The surface this antibody Fv covers on its target, a DUF86 domain-containing protein from a Phycisphaerae bacterium, is built mostly from helices, with a few loop residues alongside. It mixes greasy methionines, leucines and alanines with charged arginines, glutamates and aspartates. All structures and binding outcomes described here are predicted by computer, and none has been measured in a laboratory.

The target sequence: MVTPDDRMDVPIEQLLFLATECVRRAMTWAAMPAEKFARPEVQALAQAEDEFVHTYRTVLRLRAAEVVRVCERIGLRGCTAAMVRDNPFLVVMAIECQLERLHGGRE

The starting design: VH: EVQLQQSGTVLARPGASVKMSCEASGYDITQSLMHWVKQRPGQGLEWIGAIWPRRGLTSYIQKFKGKAKLTAVTSTTSVYMELSSLTNEDSAVYYCTLQELLTGDSYWGQGTLVTVSA VL: EIVLTQSPVTLSVTPGDSVSLSCRASRDISSALHWFQQTSHESPRLLIKYASERLSGIPSRFSGSGSGTDFTLSINSVETEDFGMYFCQQGYAMPYTFGGGTKLEIK

Modelled complex:
């Protein structure tokens, strides 16, 4: 896992791949059963993961124009910088789905 | 045109489980997040959780963890919610909604009425 | 979780009046605030996404504004079909949450 400073330096495509993993982790934490979530060691780890998710959201917002250019390149129509700034993870999910569609015929 | 068709009214006894369905037409649910929302009579909207059908990942608000279970069958463009250990507090209309990933546009099913009575 | 507080709870008006409905978030949610309308016995429908983007087919008398924590839905010259419930929802972070709603009723 790269640090936040390292994430600012990576190519946008690599950043988007890493952001997809952040989405997966965020949803995993939200699905955790309440009794397990209440444990102190789990709450400490959950807080660290929240900081991590926030970092990726921030970086994607700062690099929104690059995200839009990726959307254009892969044929994902209608992506705007405002969409990326307001909900970058929803855009990341859309990019993943579009990329899989472009490769789906090989499955 | 995106349409969500939900399964019919459920009459259930306390302690039972119910599984309700939501079938999407006019849209590929792998391009969406599917959400479920509860509304008790005369009350507001309560977000239950979501499923990302592409990855099979789910997210629930704390109150519904262990209570609700979301699944998706992408081949039939359907999502399901199972509610377990029903009580009178579960009597409500349950909506499924489709959120387009890129645009955030939202479409709602007609709702499924669940009535739990002894 | 992010709390959304809507005010007023009830707004009684005569057709032709102009009104503003408030939604306040417990933390900065950027512009990831959506407005839904629910008229009698129907499913909610999305009116405005991302604070200010009116959906296709929604009359221009509806407008939204705000960012961060304070958001407003404005209705210029209320019409009879506008009476019902209005809910705000944040789509910034899961778990998503709804405000408690504002009932717009005829005086």
């Amino acid at each position: 896992m790269v640090t936040p400073d390292d994430r600012m330096d990576v190519p946008i495509e690599q950043l988007l791949f890493l952001a997809t993993e952040c989405v997966r982790r965020a949803m995993t934490w939200a699905a955790m059963p309440a009794e397990k979530f209440a444990r102190p060691e789990v709450q400490a780890l959950a807080q660290a993961e929240d900081e991590f998710v926030h970092t990726y959201r921030t970086v994607l917002r700062l690099r929104a124009a690059e995200v839009v250019r990726v959307c254009e390149r892969i044929g994902l129509r209608g992506c705007t910088a405002a969409m990326v700034r307001d909900n970058p993870f929803l855009v990341v999910m859309a990019i993943e789905c579009q990329l899989e569609r472009l490769h789906g015929g090989r499955e | 045109e995106v349409q969500l068709q939900q399964s019919g009214t459920v009459l259930a006894r306390p302690g039972a489980s119910v599984k309700m369905s939501c079938e999407a037409s006019g849209y590929d649910i792998t391009q969406s997040l599917m959400h479920w929302v509860k509304q008790r009579p005369g009350q507001g909207l309560e977000w239950i959780g979501a499923i990302w059908p592409r990855r099979g990942l789910t997210s629930y608000i704390q109150k519904f963890k262990g209570k609700a279970k979301l699944t998706a069958v992408t081949s039939t463009t359907s999502v399901y919610m199972e509610l377990s250990s029903l009580t009178n507090e579960d009597s409500a209309v349950y909506y499924c909604t489709l959120q387009e990933l890129l645009t955030g546009d939202s479409y709602w099913g007609q709702g499924t009425l669940v009535t739990v009575s002894a | 979780e992010i709390v959304l507080t809507q005010s007023p709870v009830t707004l009684s008006v005569t057709p032709g009046d102009s009104v503003s409905l408030s939604c306040r978030a417990s933390r900065d949610i950027s512009s990831a605030l959506h407005w839904f309308q629910q008229t009698s016995h129907e499913s909610p429908r999305l009116l405005i996404k991302y604070a200010s983007e009116r959906l296709s087919g929604i009359p221009s008398r509806f407008s939204g504004s705000g960012s961060g924590t304070d958001f407003t839905l404005s209705i210029n010259s209320v019409e009879t079909e506008d009476f019902g419930m209005y809910f705000c929802q944040q789509g910034y972070a899961m778990p998503y949450t709804f405000g408690g709603g504002t009932k717009l009723e005829i005086k």

Binder residues are marked HC for heavy chain or LC for light chain, and unmarked residues belong to the target. Numbering runs sequentially along each chain and follows no antibody scheme. Each trial is made from, and compared with, the running best, initially the starting design.

The first trial pairs HC Arg55→Ser with HC Leu57→Lys, and predicted affinity decreases sharply. In CDR-H2, HC Arg55 forms a salt bridge with Glu96, while HC Leu57 lies against Arg24 and Met27. The variant has no reliably modelled binding position. Losing the salt bridge could be responsible, as could bringing a positive lysine near Arg24.

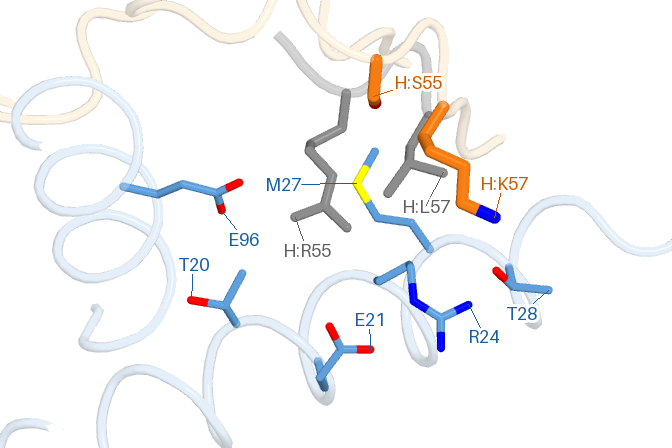
HC Arg55→Ser and HC Leu57→Lys are overlaid on the earlier pose near Arg24, Met27 and Glu96, with old side chains gray, new ones orange and target residues blue. In every panel, a dashed line is a polar contact in that particular model; a bond that most other predictions lack is treated as absent in the text.

With LC Tyr92→Trp, predicted affinity increases. The CDR-L3 tyrosine rests against Arg57 and makes a backbone hydrogen bond to it. Tryptophan keeps both interactions and also reaches Arg61 and Asp86, probably because its larger ring system offers more surface to these side chains. The mutation joins the running best.

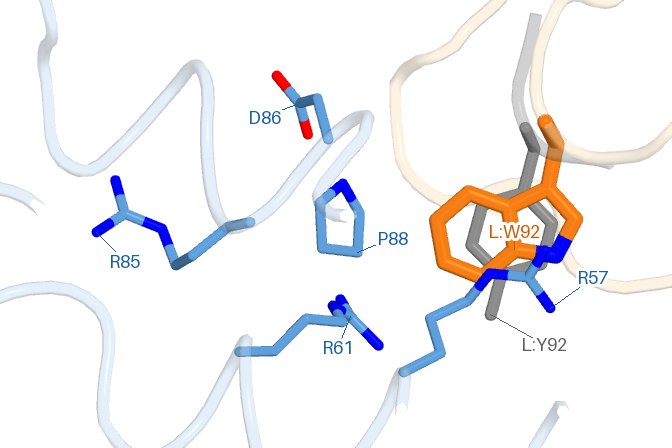
LC Tyr92→Trp is shown with Arg57, Arg61 and Asp86.

LC Tyr96→Gly decreases predicted affinity. The tyrosine only grazes Asn87, and glycine makes no lasting contact, although HC Gln31 gains a hydrogen bond to Arg101 elsewhere. These contacts hardly explain the decline; the ring may help support the binder's own loops.

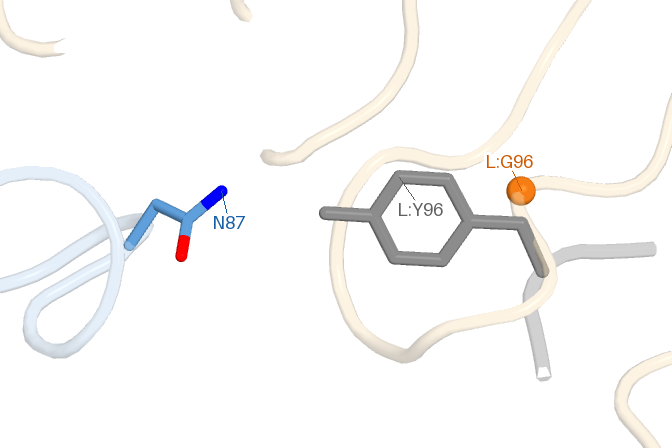
LC Tyr96→Gly is shown beside Asn87.

Next comes LC Trp92→Gly, which brings a large decrease in predicted affinity. The ring that covers Arg57, Arg61 and Asp86 is gone, and the complex can no longer be modelled with confidence. Glycine could in principle still make the backbone hydrogen bond, so side-chain packing or loop stiffness seems to matter here.

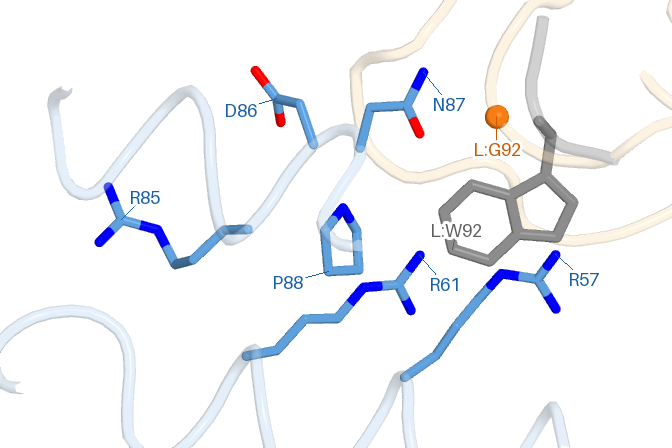
LC Trp92→Gly appears with Arg57, Arg61 and Asp86.

Combining LC Ala32→Arg with LC Tyr50→Leu decreases predicted affinity steeply. Beforehand, the CDR-L1 alanine brushes Asp86 and the CDR-L2 tyrosine leans on it. An arginine might seem a natural partner for that aspartate, but no dependable bound arrangement emerges. Crowding by arginine and loss of the aromatic ring are both possible causes.

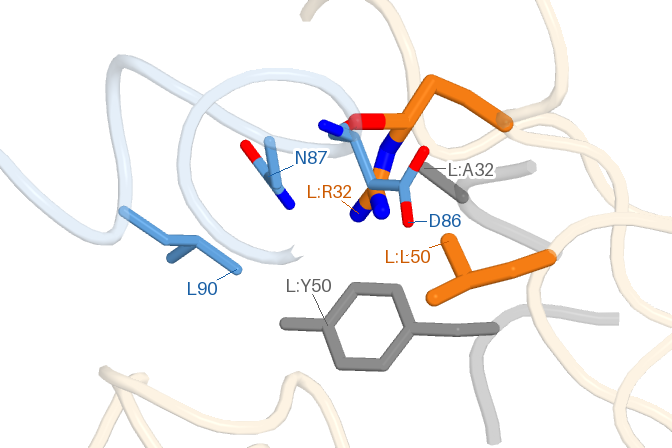
LC Ala32→Arg and LC Tyr50→Leu are drawn near Asp86, Asn87 and Leu90.

When HC Leu101→Ser accompanies HC Gly104→Ala, predicted affinity decreases greatly. In CDR-H3, the leucine sits on Leu90, Met93 and Ala94, and the glycine just reaches Leu90. The variant's placement is uncertain. Small, polar serine is probably a poor match for this hydrophobic patch, though the added methyl at HC position 104 could also disturb the loop.

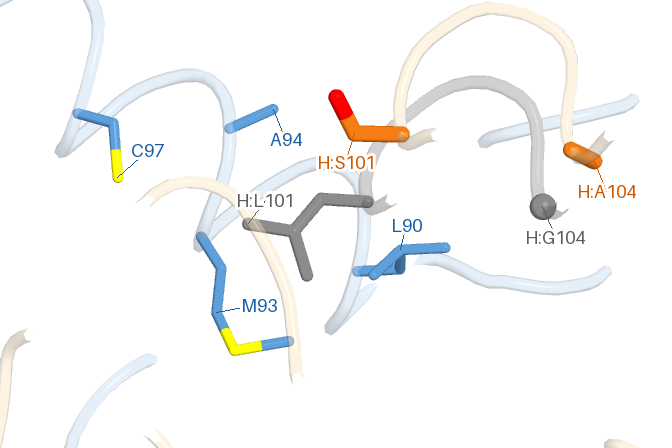
HC Leu101→Ser and HC Gly104→Ala are shown with Leu90, Met93 and Ala94.

HC Leu102→Tyr together with LC Tyr50→Gly also produces a large decrease in predicted affinity. The CDR-H3 leucine nestles among Leu76, Cys79, Met83, Val91 and Ala94. Tyrosine adds hydrogen bonds to the backbone of Arg77 and Cys79 but gives up Met83 and Val91. Meanwhile, LC Gly50 scarcely reaches Asp86, and LC hydrogen bonds to Asp86 and Asn87 disappear. The new polar contacts apparently cannot repay the combined losses.

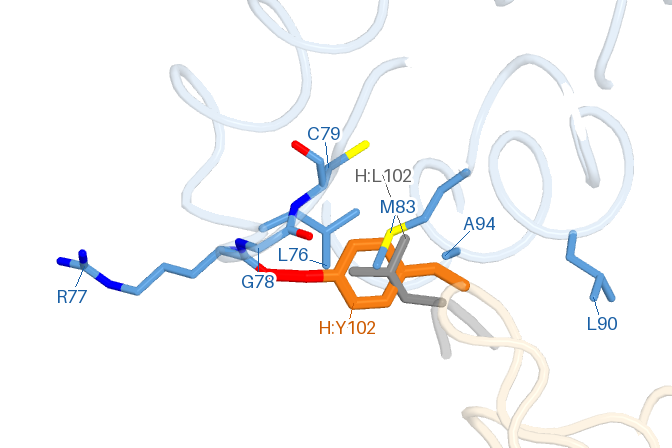
HC Leu102→Tyr is shown among Leu76, Arg77, Cys79, Met83 and Ala94.

After HC Leu57→Gln and LC Arg27→Gly, predicted affinity is essentially unchanged. Glutamine keeps the leucine's contact with Met27 and trades packing against Arg24 for a hydrogen bond to Thr28, plausibly an even exchange. Neither residue at LC position 27, in CDR-L1, touches the target steadily. The pair is not carried forward.

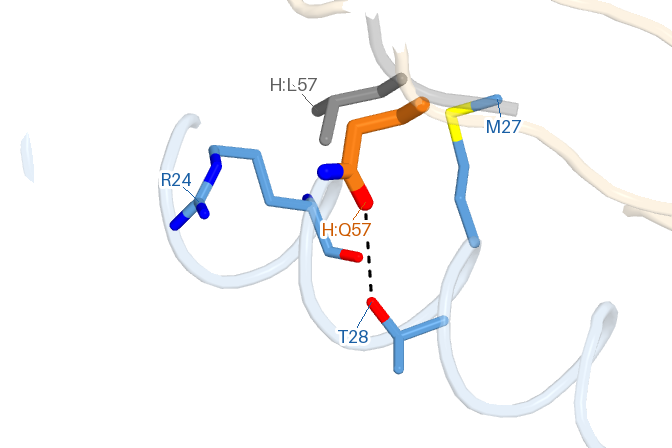
HC Leu57→Gln appears with Arg24, Met27 and Thr28.

The single mutation HC Ser59→Leu decreases predicted affinity. This CDR-H2 serine touches Met27, whereas leucine meets Ala30. Elsewhere, HC Gln62 loses its packing with Ala34, HC Lys65 with Met32, and LC Met94 with Met27. The bulkier side chain may be nudging its neighbours off the target.

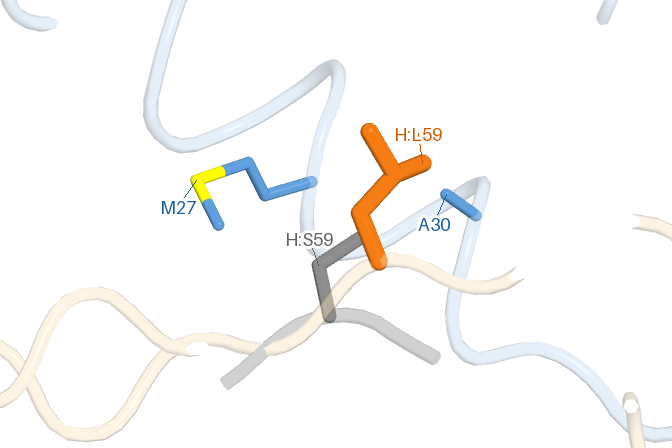
HC Ser59→Leu is drawn beside Met27 and Ala30.

For HC Arg54→Ser plus HC Arg55→Trp, the decrease in predicted affinity is large. Both CDR-H2 arginines form salt bridges with Glu96 in the running best, and HC Arg54 also pairs with Glu100. The variant yields no trustworthy complex, which suggests that these glutamates need a positive partner, although tryptophan's bulk may contribute.

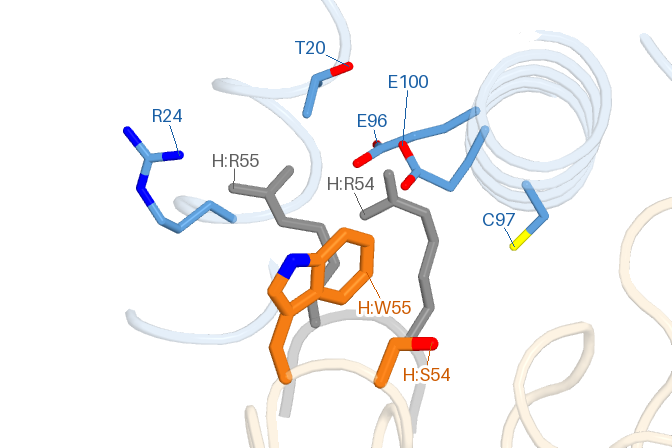
HC Arg54→Ser and HC Arg55→Trp are overlaid on the earlier pose near Arg24, Glu96 and Glu100.

Making HC Thr58→Ala alongside HC Ser59→Leu decreases predicted affinity. HC position 58 only skims the target before and after. The leucine now touches both Met27 and Ala30, yet HC Gln62, HC Lys65 and LC Met94 lose the same packing as with HC Ser59→Leu alone. That repetition points to the leucine as the likely cause.

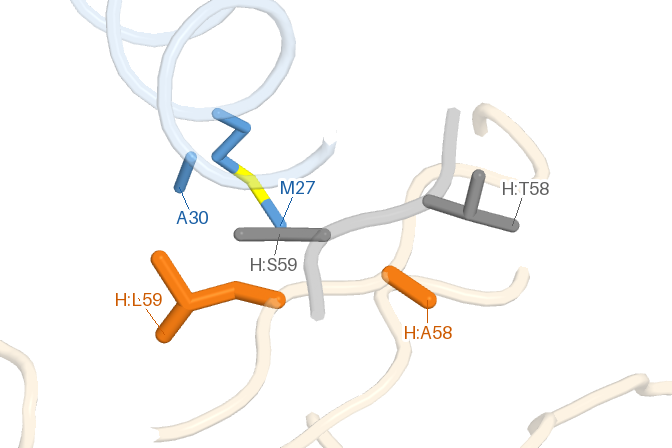
HC Thr58→Ala and HC Ser59→Leu are shown with Met27 and Ala30.

LC Ala32→Leu increases predicted affinity. Where alanine merely brushes Asp86, leucine settles against Asn87, probably filling space the shorter side chain leaves open. The surroundings adjust too: LC Tyr50 reaches Asn87, HC Gln99 meets Leu90, and LC Arg27 forms a salt bridge with Asp50. Hydrogen bonds from LC Ser30 to Asp86 and LC Gly91 to Asn87 are lost, as is the contact of HC Leu102 with Met83. This variant becomes the running best.

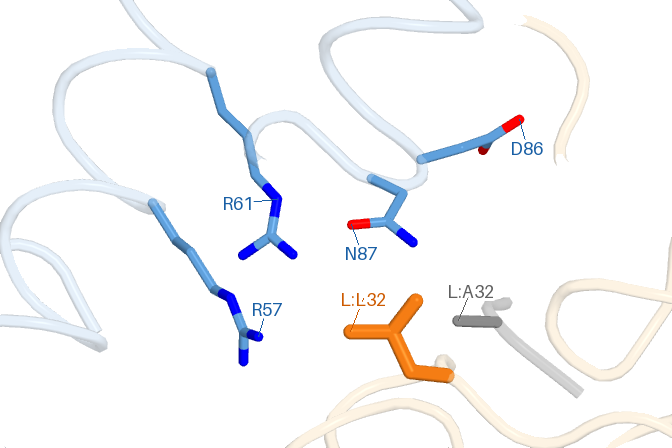
LC Ala32→Leu appears with Arg57, Arg61, Asp86 and Asn87.

HC Leu101→Phe leaves predicted affinity about level. The leucine at this stage contacts Met93 and Ala94, and phenylalanine covers both plus Leu90. The patch seems to accept either hydrophobic side chain without rewarding the extra size, and leucine stays.

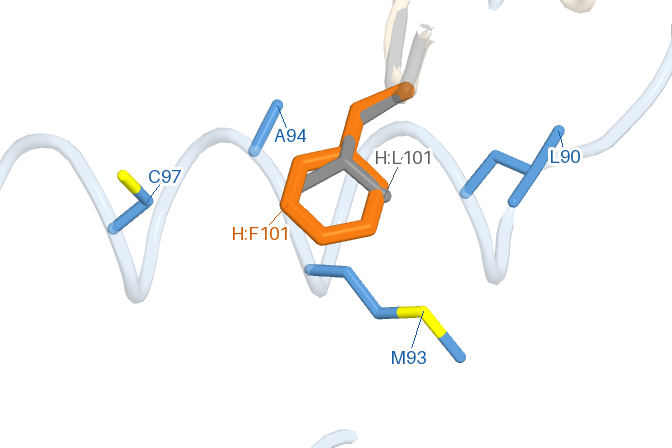
HC Leu101→Phe is drawn with Leu90, Met93 and Ala94.

With HC Leu101→Tyr, predicted affinity decreases sharply. Leucine's contacts with Met93 and Ala94 give way to a complex too uncertain to interpret. Tyrosine differs from the tolerated phenylalanine only by a hydroxyl, so the likely problem is fitting that polar group into a snug, greasy site.

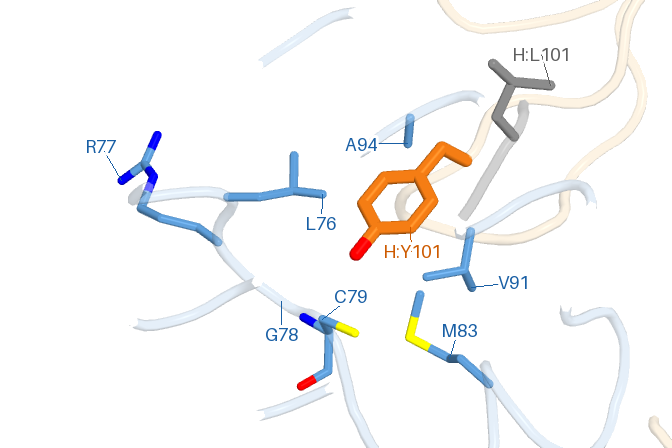
HC Leu101→Tyr is shown with Leu76, Cys79, Met83, Val91 and Ala94.

A trial of HC Leu33→Tyr and LC Gly91→Phe gives a steep decrease in predicted affinity. The CDR-H1 leucine rests on Met93, while the CDR-L3 glycine has no persistent target contact. No convincing placement is found for the variant. Both mutations add bulk, and either could overcrowd the interface.

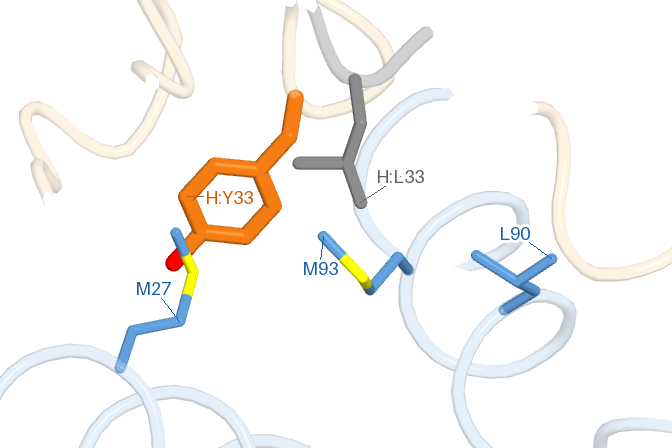
HC Leu33→Tyr is overlaid on the earlier pose near Met27, Leu90 and Met93.

LC Trp92→Arg decreases predicted affinity. Arginine keeps the backbone hydrogen bond to Arg57 and gains a salt bridge with Asp50, but it replaces tryptophan's packing against Arg57 with a nearby like charge. Taken with the tyrosine and glycine results, this suggests a preference for a broad, uncharged ring.

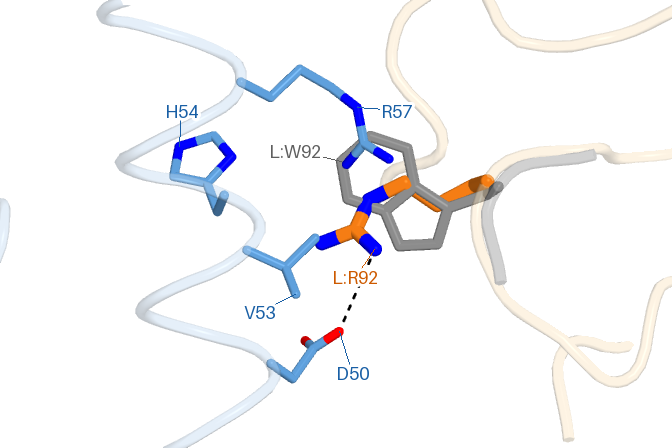
LC Trp92→Arg appears with Asp50, His54 and Arg57.

When HC Gln31→Met is paired with HC Arg55→Lys, predicted affinity increases. In CDR-H1, glutamine only grazes Cys97 and Arg101, whereas the flexible, nonpolar methionine lies against both and against Ala94. Lysine retains arginine's salt bridge to Glu96 and adds one to Glu100, though it remains near the positive Arg24. HC Asp28 also gains a salt bridge with Arg101. Better packing and better charge pairing may both help, but their shares cannot be separated. Both mutations enter the running best.

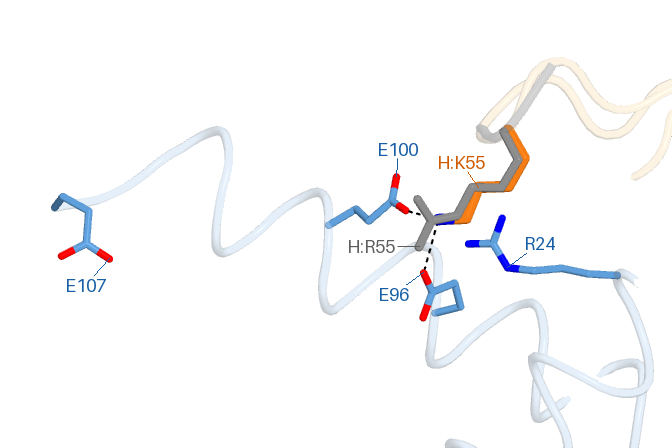
HC Arg55→Lys is shown with Arg24, Glu96 and Glu100.

With LC Ala93→Arg, predicted affinity holds roughly steady. The CDR-L3 alanine has no stable target contact, while arginine reaches Asp50 and forms a salt bridge. The cost of drawing these charges out of water may cancel the gain, and the mutation is not kept.

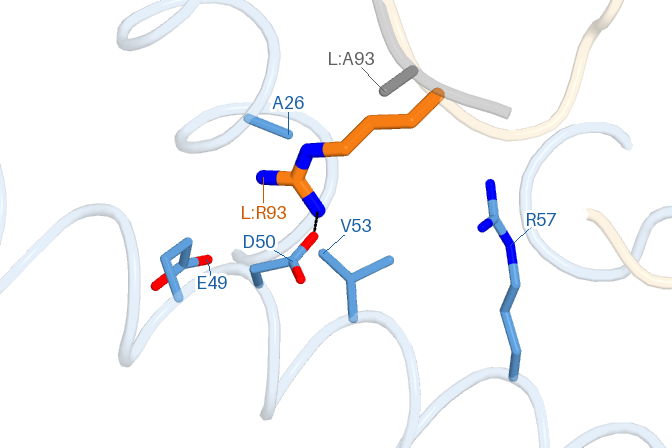
LC Ala93→Arg is drawn near Glu49, Asp50 and Arg57.

The overall best design carries HC Gln31→Met, HC Arg55→Lys, LC Ala32→Leu and LC Tyr92→Trp. Its predicted affinity is far higher than the starting design's, and its interface is modelled with confidence.

Its sequence: VH: EVQLQQSGTVLARPGASVKMSCEASGYDITMSLMHWVKQRPGQGLEWIGAIWPRKGLTSYIQKFKGKAKLTAVTSTTSVYMELSSLTNEDSAVYYCTLQELLTGDSYWGQGTLVTVSA VL: EIVLTQSPVTLSVTPGDSVSLSCRASRDISSLLHWFQQTSHESPRLLIKYASERLSGIPSRFSGSGSGTDFTLSINSVETEDFGMYFCQQGWAMPYTFGGGTKLEIK

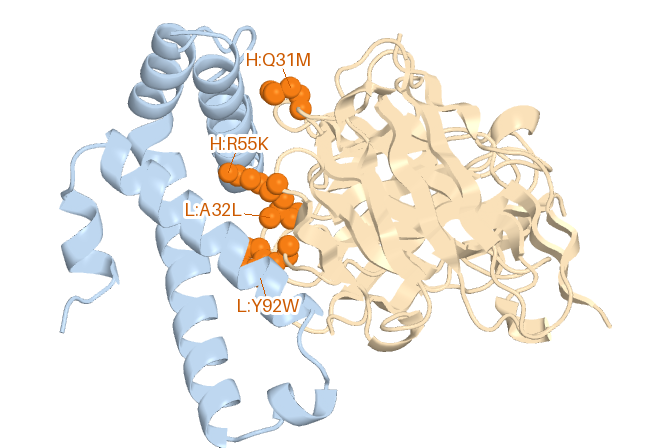
The whole final complex shows the target in pale blue and the binder in pale orange, with side chains that differ from the start as orange spheres.

Against this target, the predictions favor a hydrophobic centre. HC Leu101 covers Leu90, Met93 and Ala94, with phenylalanine an acceptable substitute, and HC Leu102 sits among Leu76, Cys79 and Val91. HC Leu33 and HC Trp52 also meet Met93. Beside this centre, the favored combination is methionine at HC position 31 and positive side chains at HC positions 54 and 55, facing Glu96 and Glu100. On the LC side, the models prefer tryptophan at position 92 against Arg57 and leucine at position 32 against Asn87. LC Tyr50 looks worth keeping, though it is only ever replaced alongside another mutation.

The predictions disfavor a polar group at HC position 101, leucine's bulk at HC position 59, glycine at LC positions 92 or 96, and stripping positive charge from CDR-H2. They also give little reason to trade close packing for an extra salt bridge or hydrogen bond without checking what the rest of the interface loses.